# Tuning a nanobody against a bacterial DUF4180 protein

The surface this nanobody covered in the models was a stretch of helices and adjoining loops on a bacterial DUF4180 domain-containing protein, with aromatic side chains lying among charged ones.

Target: MHEHTVVRMGSVRVLACADSGAVLVHEQDARELIAAAWEVQASWLAIPVERLAPTFFDLRSGLAGALLQKFVNYRLHVAVIGDLSAHTRGSKALAEFVAESNAGGNVWFVSSRAALQARLTETAIER

Starting nanobody: QVQLQESGGGLVQPGGSLRLSCAASGSISSYGIMGWYRQAPGKQRELVAAIINGTTLDYADSVKGRFTISRDNAKNTVYLQMNSLKPEDTAVYYCTAFNVEPRKAYWGQGTQVTVSS

Folding the sequences together gives this model.
């Protein structure tokens, strides 16, 4: 209850996770957020970078792939919120993964909630 | 507009089996995902199994190889076959349906499963 807020951005409802709280360390940590998002009719999760384990940013761990794919399989879109420049400077693979994800429609890496809102609003207008 | 009715819970000895059923009323043609969550006292709810369009989507690691989810589309019913039950499986089991259009989650009232010698 206190960990999340529900925000409408453009035509969609977003479950916005608080900056503080339990860190997502394993793939199965997604399942409580999945239920929470569906209960409030959200189609997007906004997850601050502070809520993700350091291993998420090491693609060799498999955590990013496993976590993000689980959300998408449950018909949810994901926005990772915050500054990733320290991580992407140290990993070409992560930088490419972020760029490829941002080109699609399911998983976005954006600098802020405001940036997410701007992009979701733009997407709704084009429809 | 969708109602979920669970059945099949009860008391069983370790190593035993139970079959949970969940009948859905209303339109389920737009359902994306059906499944089961469970919650033991003092613990967070956890996903047990999920199915989409008759294809298994997910099992919790703790139940893989022991539990099987299936769906009978003609009866609008999802099943959870639970074999080799352990005391750790003791929980209230909730049927869920995550409908895509309109986007809404439906939860059953829950059925108690108790595994005790």
């Amino acid at each position: 209850m206190h960990e999340h807020t529900v925000v409408r951005m453009g035509s969609v409802r977003v479950l916005a996770c608080a900056d503080s709280g339990a860190v997502l360390v394993h793939e199965q940590d997604a399942r409580e957020l999945i239920a929470a998002a569906w209960e409030v009719q959200a189609s997007w999760l906004a997850i601050p970078v502070e809520r993700l384990a350091p291993t998420f940013f090491d693609l060799r761990s498999g955590l990013a792939g496993a976590l993000l794919q689980k959300f998408v399989n449950y018909r949810l879109h994901v926005a990772v919120i915050g500054d990733l420049s320290a991580h992407t400077r140290g990993s070409k693979a992560l930088a490419e993964f972020v760029a490829e994800s941002n080109a699609g429609g399911n998983v976005w890496f954006v600098s802020s909630r405001a940036a997410l809102q701007a992009r979701l609003t733009e997407t709704a207008i084009e429809r | 507009q969708v109602q979920l009715q669970e059945s099949g819970g009860g008391l069983v000895q370790p190593g035993g089996s139970l079959r949970l059923s969940c009948a859905a009323s209303g339109s389920i043609s737009s359902y994306g995902i059906m499944g089961w969550y469970r919650q033991a006292p003092g613990k967070q709810r956890e996903l047990v199994a999920a199915i989409i369009n008759g294809t298994t989507l997910d099992y919790a690691d703790s139940v893989k190889g022991r539990f099987t989810i299936s769906r009978d589309n003609a009866k609008n019913t999802v099943y959870l076959q639970m074999n080799s039950l352990k005391p750790e499986d003791t929980a209230v089991y909730y049927c869920t349906a995550f409908n895509v259009e309109p986007r809404k989650a439906y939860w059953g009232q829950g059925t108690q499963v108790t595994v005790s010698s």

All structures and binding outcomes here were predicted by computer, not measured. Numbering runs sequentially along each chain rather than following an antibody scheme. Every replacement was in the nanobody, and each variant was compared with the parent, the best design up to that point.

## 1. D58M

Asp58 in CDR2 formed salt bridges with target Arg31 and Lys70, and both hydrogen-bonded to and lay against target Tyr74. Methionine was computed to be strongly unfavorable. No reliable pose emerged, probably because a neutral, greasy chain cannot pair with those positive charges.

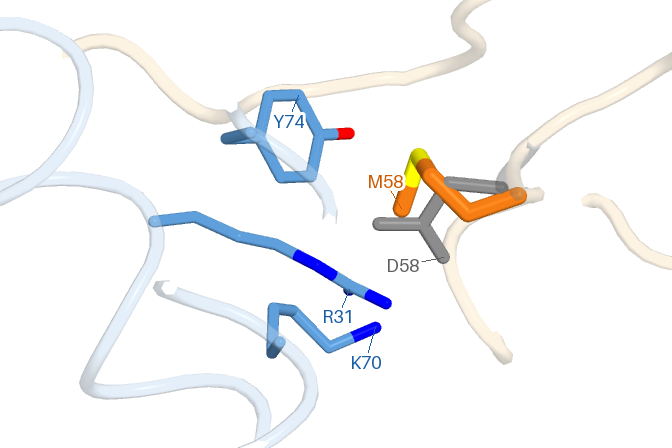
D58M on the parent's pose near target Arg31, Lys70 and Tyr74, with the old side chain gray, the new one orange and target residues blue. In every panel, a dashed line is a polar contact in that particular model; a bond that most other predictions lack is treated as absent in the text.

## 2. D58V

Valine took the place of the same charge-pairing aspartate. This was computed to be highly unfavorable, and the placement was uncertain. Valine is close to aspartate in size but offers neither charge nor side-chain hydrogen bonding.

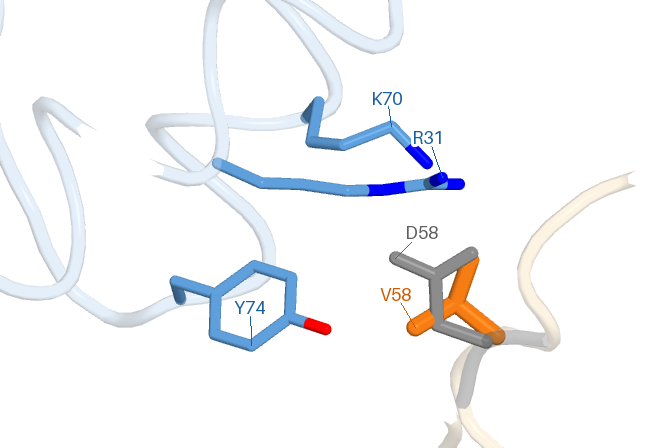
D58V on the parent's pose, with target Arg31, Lys70 and Tyr74.

## 3. F98A

Phe98 in CDR3 rested against target Trp38 and Tyr74. Trimming it to alanine was computed to be unfavorable and left no dependable pose. A methyl group presumably covered too little of those rings.

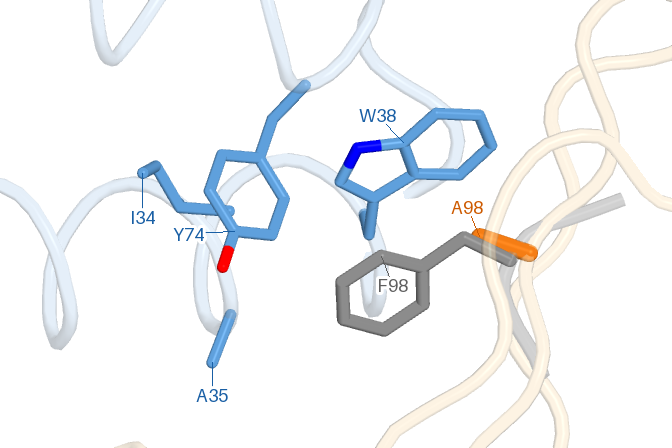
F98A on the parent's pose, near target Trp38 and Tyr74.

## 4. A105E

Ala105 in CDR3 sat against target Trp38. Glutamate was computed to be very unfavorable, with no trustworthy docking. It may have put a negative charge against the indole ring and too near target Glu39.

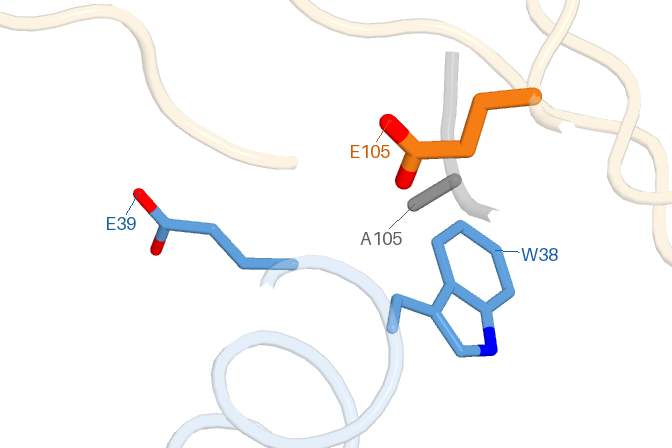
A105E beside target Trp38 and Glu39.

## 5. D58Q

Glutamine replaced the aspartate that linked target Arg31, Lys70 and Tyr74. The computed effect was strongly unfavorable, and the pose was unresolved. Glutamine can still hydrogen-bond, so the missing charge or extra length was the likely problem.

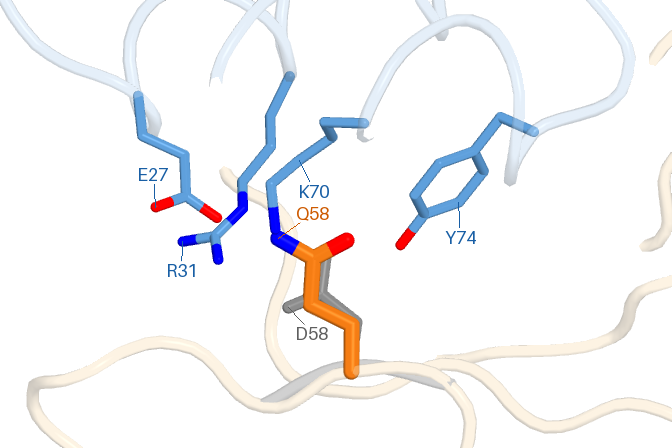
D58Q on the parent's pose, with target Glu27, Arg31, Lys70 and Tyr74.

## 6. A50L/D58S

Ala50 in CDR2 touched target Tyr74, as did the salt-bridging Asp58. Together, the replacements were computed to be highly unfavorable, giving no credible pose. Losing the carboxylate could have been enough, so leucine's own effect remained unknown.

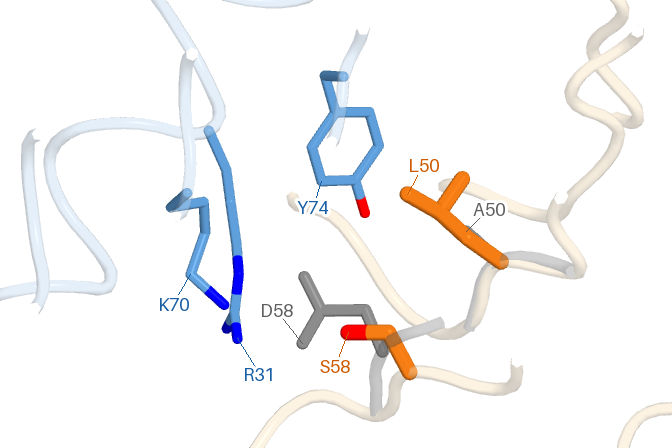
A50L/D58S on the parent's pose, near target Arg31, Lys70 and Tyr74.

## 7. R103M

Arg103 in CDR3 lay along target Trp38, Gln41 and Ser43 and hydrogen-bonded to the backbone of target Arg75. Methionine proved strongly unfavorable in the computation, and the nanobody could not be placed reliably. Methionine mimics arginine's long stem, which suggested that the hydrogen-bonding tip mattered.

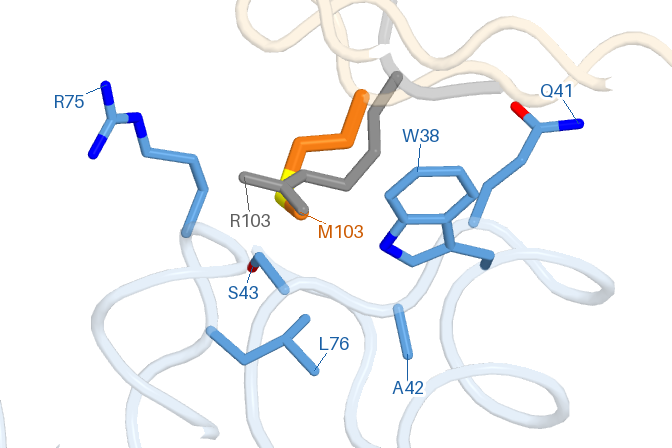
R103M among target Trp38, Gln41, Ser43 and Arg75.

## 8. F98I

Isoleucine replaced the phenylalanine touching target Trp38 and Tyr74. It was computed to be very unfavorable, with no settled pose. Hydrophobicity alone seemed insufficient; branching next to the backbone may have fitted poorly.

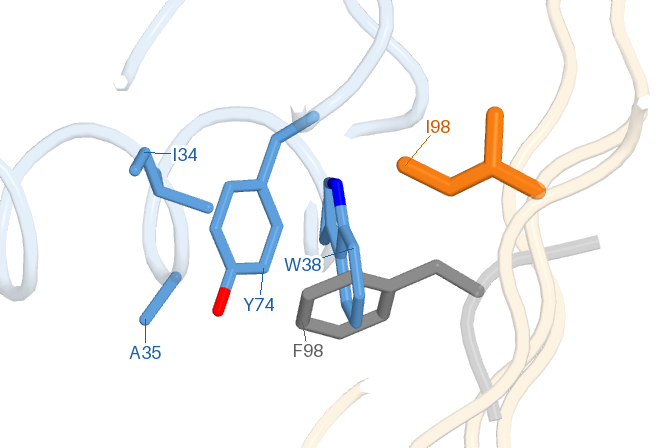
F98I on the parent's pose, beside target Trp38 and Tyr74.

## 9. Y31D

Tyr31 in CDR1 had no consistent contact with the target. Aspartate was computed to be favorable, and this variant became the parent. Asp31 only grazed target Arg75, while the nanobody's Val100 newly packed against that arginine. Charge attraction plausibly helped settle this edge of the interface.

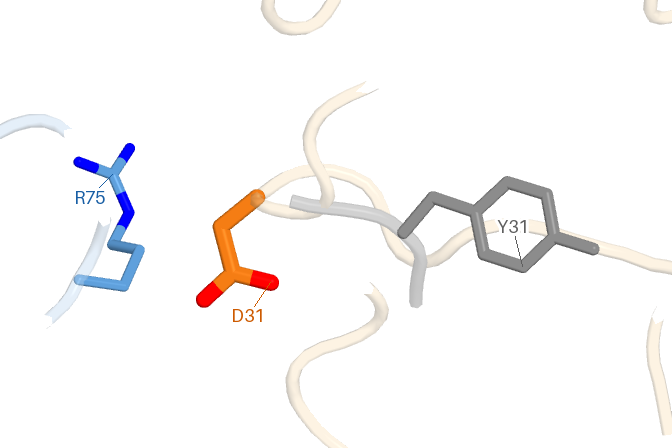
Y31D near target Arg75, with the earlier nanobody laid onto the new pose.

## 10. F98G

Glycine removed the Phe98 side chain from target Trp38 and Tyr74 altogether. The change was computed to be unfavorable. Gly98 scarcely reached the tryptophan, although the nanobody's Ile33 now contacted it, and framework Arg45 and Trp107 both lost target Glu39. Thinner hydrophobic packing was a likely cost.

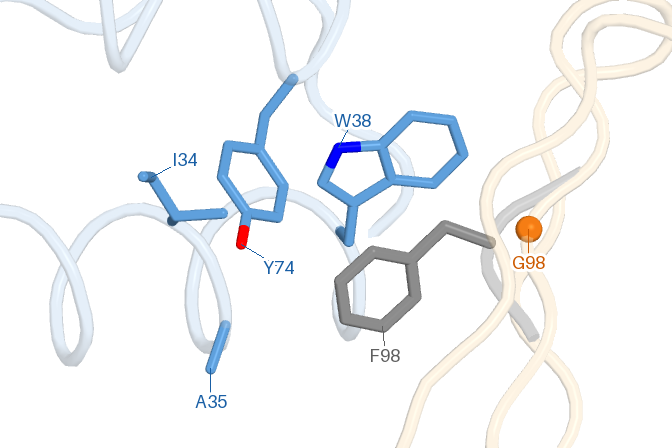
F98G with target Ile34, Ala35, Trp38 and Tyr74.

## 11. T55D

Thr55 in CDR2 made no lasting target contact. The replacement was computed to be favorable and was carried forward. Asp55 made none either, so any benefit appeared indirect. The nanobody's Asp31 gained a backbone hydrogen bond to target Arg75, and its Ile52 met target Tyr74. Meanwhile, its Leu57 left target Asn73 and Tyr74, and its Arg103 left target Gln41.

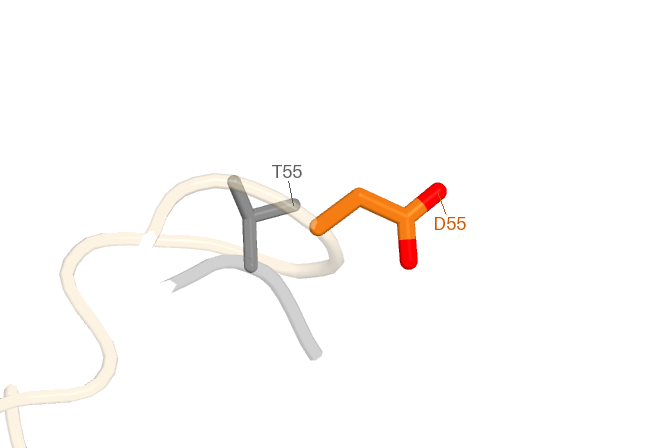
T55D, with no target residue close enough to draw.

## 12. I33Y/R103I

Ile33 in CDR1 contacted target Tyr74 and Arg75. Arg103 now lay against target Trp38, Ala42 and Ser43, hydrogen-bonding to the backbone at Ala42 and Arg75. The pair was computed to be strongly unfavorable and yielded no convincing pose. Extra bulk at 33, lost hydrogen bonds at 103, or both could have been responsible.

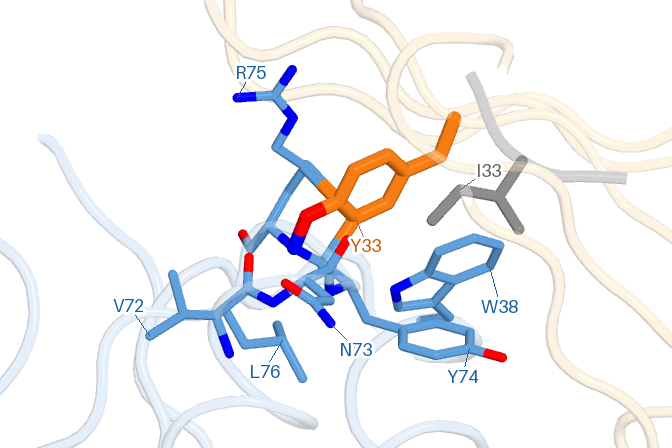
I33Y near target Trp38, Asn73, Tyr74 and Arg75.

## 13. D58G

Asp58 still engaged target Arg31, Lys70 and Tyr74 when glycine was tried. The computed result was highly unfavorable, without a secure pose. Since small, polar and hydrophobic substitutes had all fared badly, the lost carboxylate was the simplest explanation.

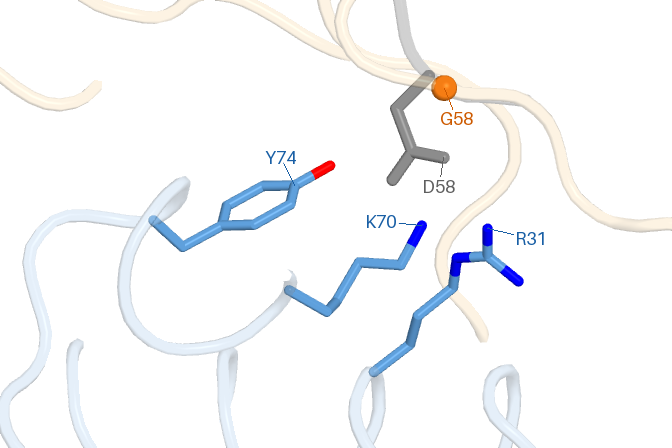
D58G on the parent's pose, with target Arg31, Lys70 and Tyr74.

## 14. R103S

Serine replaced the arginine that reached across target Trp38 to the backbone at Ala42 and Arg75. This was computed to be very unfavorable. Ser103, probably too short, held no stable contact, and the nanobody's Ile52 lost target Tyr74. New contacts from its Gln44, Leu57 and Trp107, to target Glu32, Tyr74 and Ala35 respectively, did not compensate.

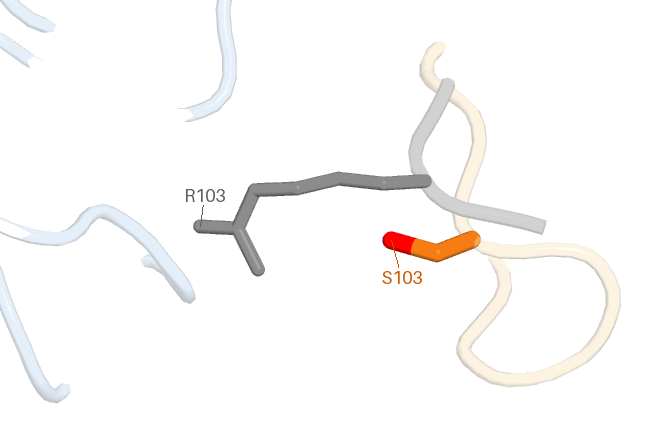
R103S with the earlier nanobody laid onto the new pose and no target residue near enough to draw.

## 15. T56N/F98L

Thr56 in CDR2 had no regular target partner, while Phe98 touched target Trp38 and Tyr74. The combination was computed to be favorable and became the parent. Asn56 brushed target Asn73, and Leu98 packed on target Trp38. The nanobody's Arg103 regained target Gln41 but lost its hydrogen bond to Ala42, while its Arg45 lost the salt bridge to target Glu39 and its Ala105 loosened from Trp38.

Leucine, which branches farther out than isoleucine, may have suited the space better, but neither replacement was tested alone.

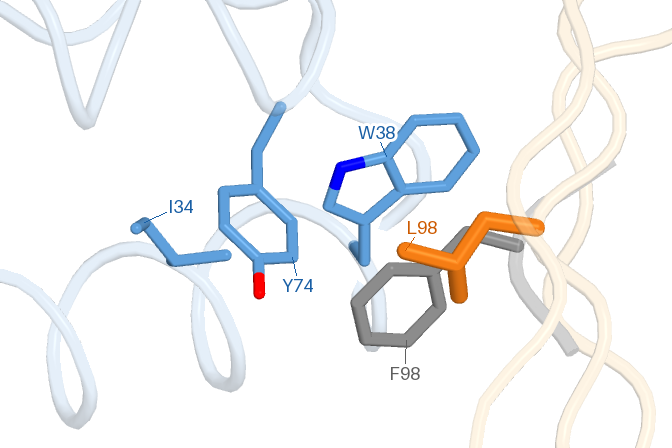
F98L beside target Ile34, Trp38 and Tyr74.

## 16. L98G/A105L

Leu98 leaned on target Trp38, which Ala105 now only skimmed. Shifting the bulk from one position to the other was computed to be strongly unfavorable. The nanobody's Leu105 and Ile33 packed on that tryptophan, but Gly98 hardly touched it, and Ile52 lost a backbone hydrogen bond to target Arg75. Packing elsewhere apparently could not replace a side chain at 98, though Leu105 may have carried its own cost.

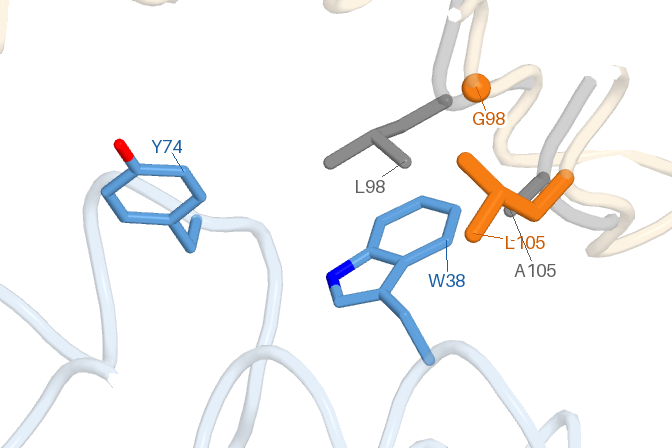
L98G/A105L near target Trp38 and Tyr74.

## 17. I33F

Ile33 lay against target Tyr74 and Arg75. For phenylalanine, the computed outcome was highly unfavorable. Phe33 kept the tyrosine contact but not the arginine, and the nanobody's Ile52 lost its backbone hydrogen bond to Arg75. The larger ring may have crowded this junction.

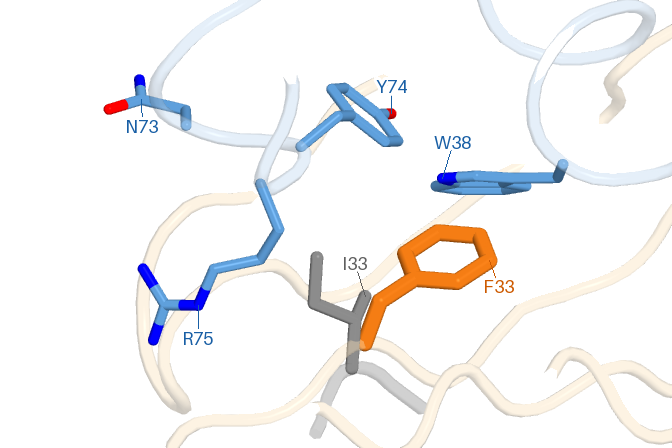
I33F with target Trp38, Asn73, Tyr74 and Arg75.

## 18. G32L

Gly32 in CDR1 made only glancing contact with target Arg75. Leucine was computed to be favorable and was kept. It had no persistent target contact itself, but neighboring Asp31 traded its backbone hydrogen bond to target Arg75 for packing and a salt bridge. The nanobody's Arg103 also gained a backbone hydrogen bond to target Gln41. Replacing a flexible glycine may have steadied CDR1.

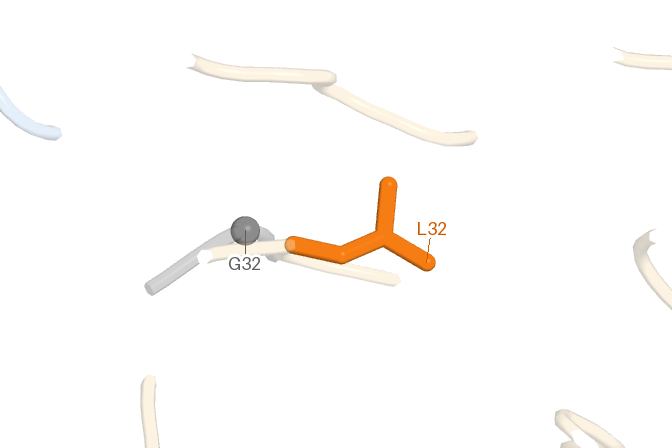
G32L, with no target residue within drawing distance.

## The final design and what this target wants

The best design carried Y31D/G32L/T55D/T56N/F98L. Its predicted binding was far more favorable than the starting nanobody's, and its interface was modelled with confidence.

Final nanobody: QVQLQESGGGLVQPGGSLRLSCAASGSISSDLIMGWYRQAPGKQRELVAAIINGDNLDYADSVKGRFTISRDNAKNTVYLQMNSLKPEDTAVYYCTALNVEPRKAYWGQGTQVTVSS

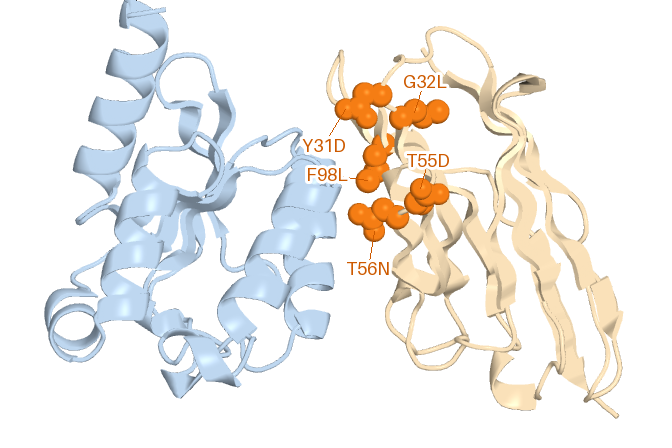
The final complex, with the target pale blue, the nanobody pale orange and the side chains that differ from the start as orange spheres.

The predictions favored keeping two charged anchors on the nanobody. Asp58 paired with target Arg31 and Lys70 and hydrogen-bonded to Tyr74. Arg103 stretched across target Trp38 to hydrogen-bond with the backbone of Arg75. Every variant that replaced either anchor was computed to be strongly unfavorable.

The target's aromatic residues favored carefully shaped hydrophobic partners: Ile33 and Ile52 against Tyr74, and leucine or phenylalanine at 98 against both Trp38 and Tyr74. Target Arg75 was best served by an acidic residue at nanobody position 31, with Ile33 and Val100 packed alongside. Leu32 and Asp55 seemed to help indirectly, so positions just outside the contact surface also deserved attention.

The predictions argued against neutral residues at 58 or 103, aromatic rings at 33, glycine, alanine or isoleucine at 98, and glutamate at 105.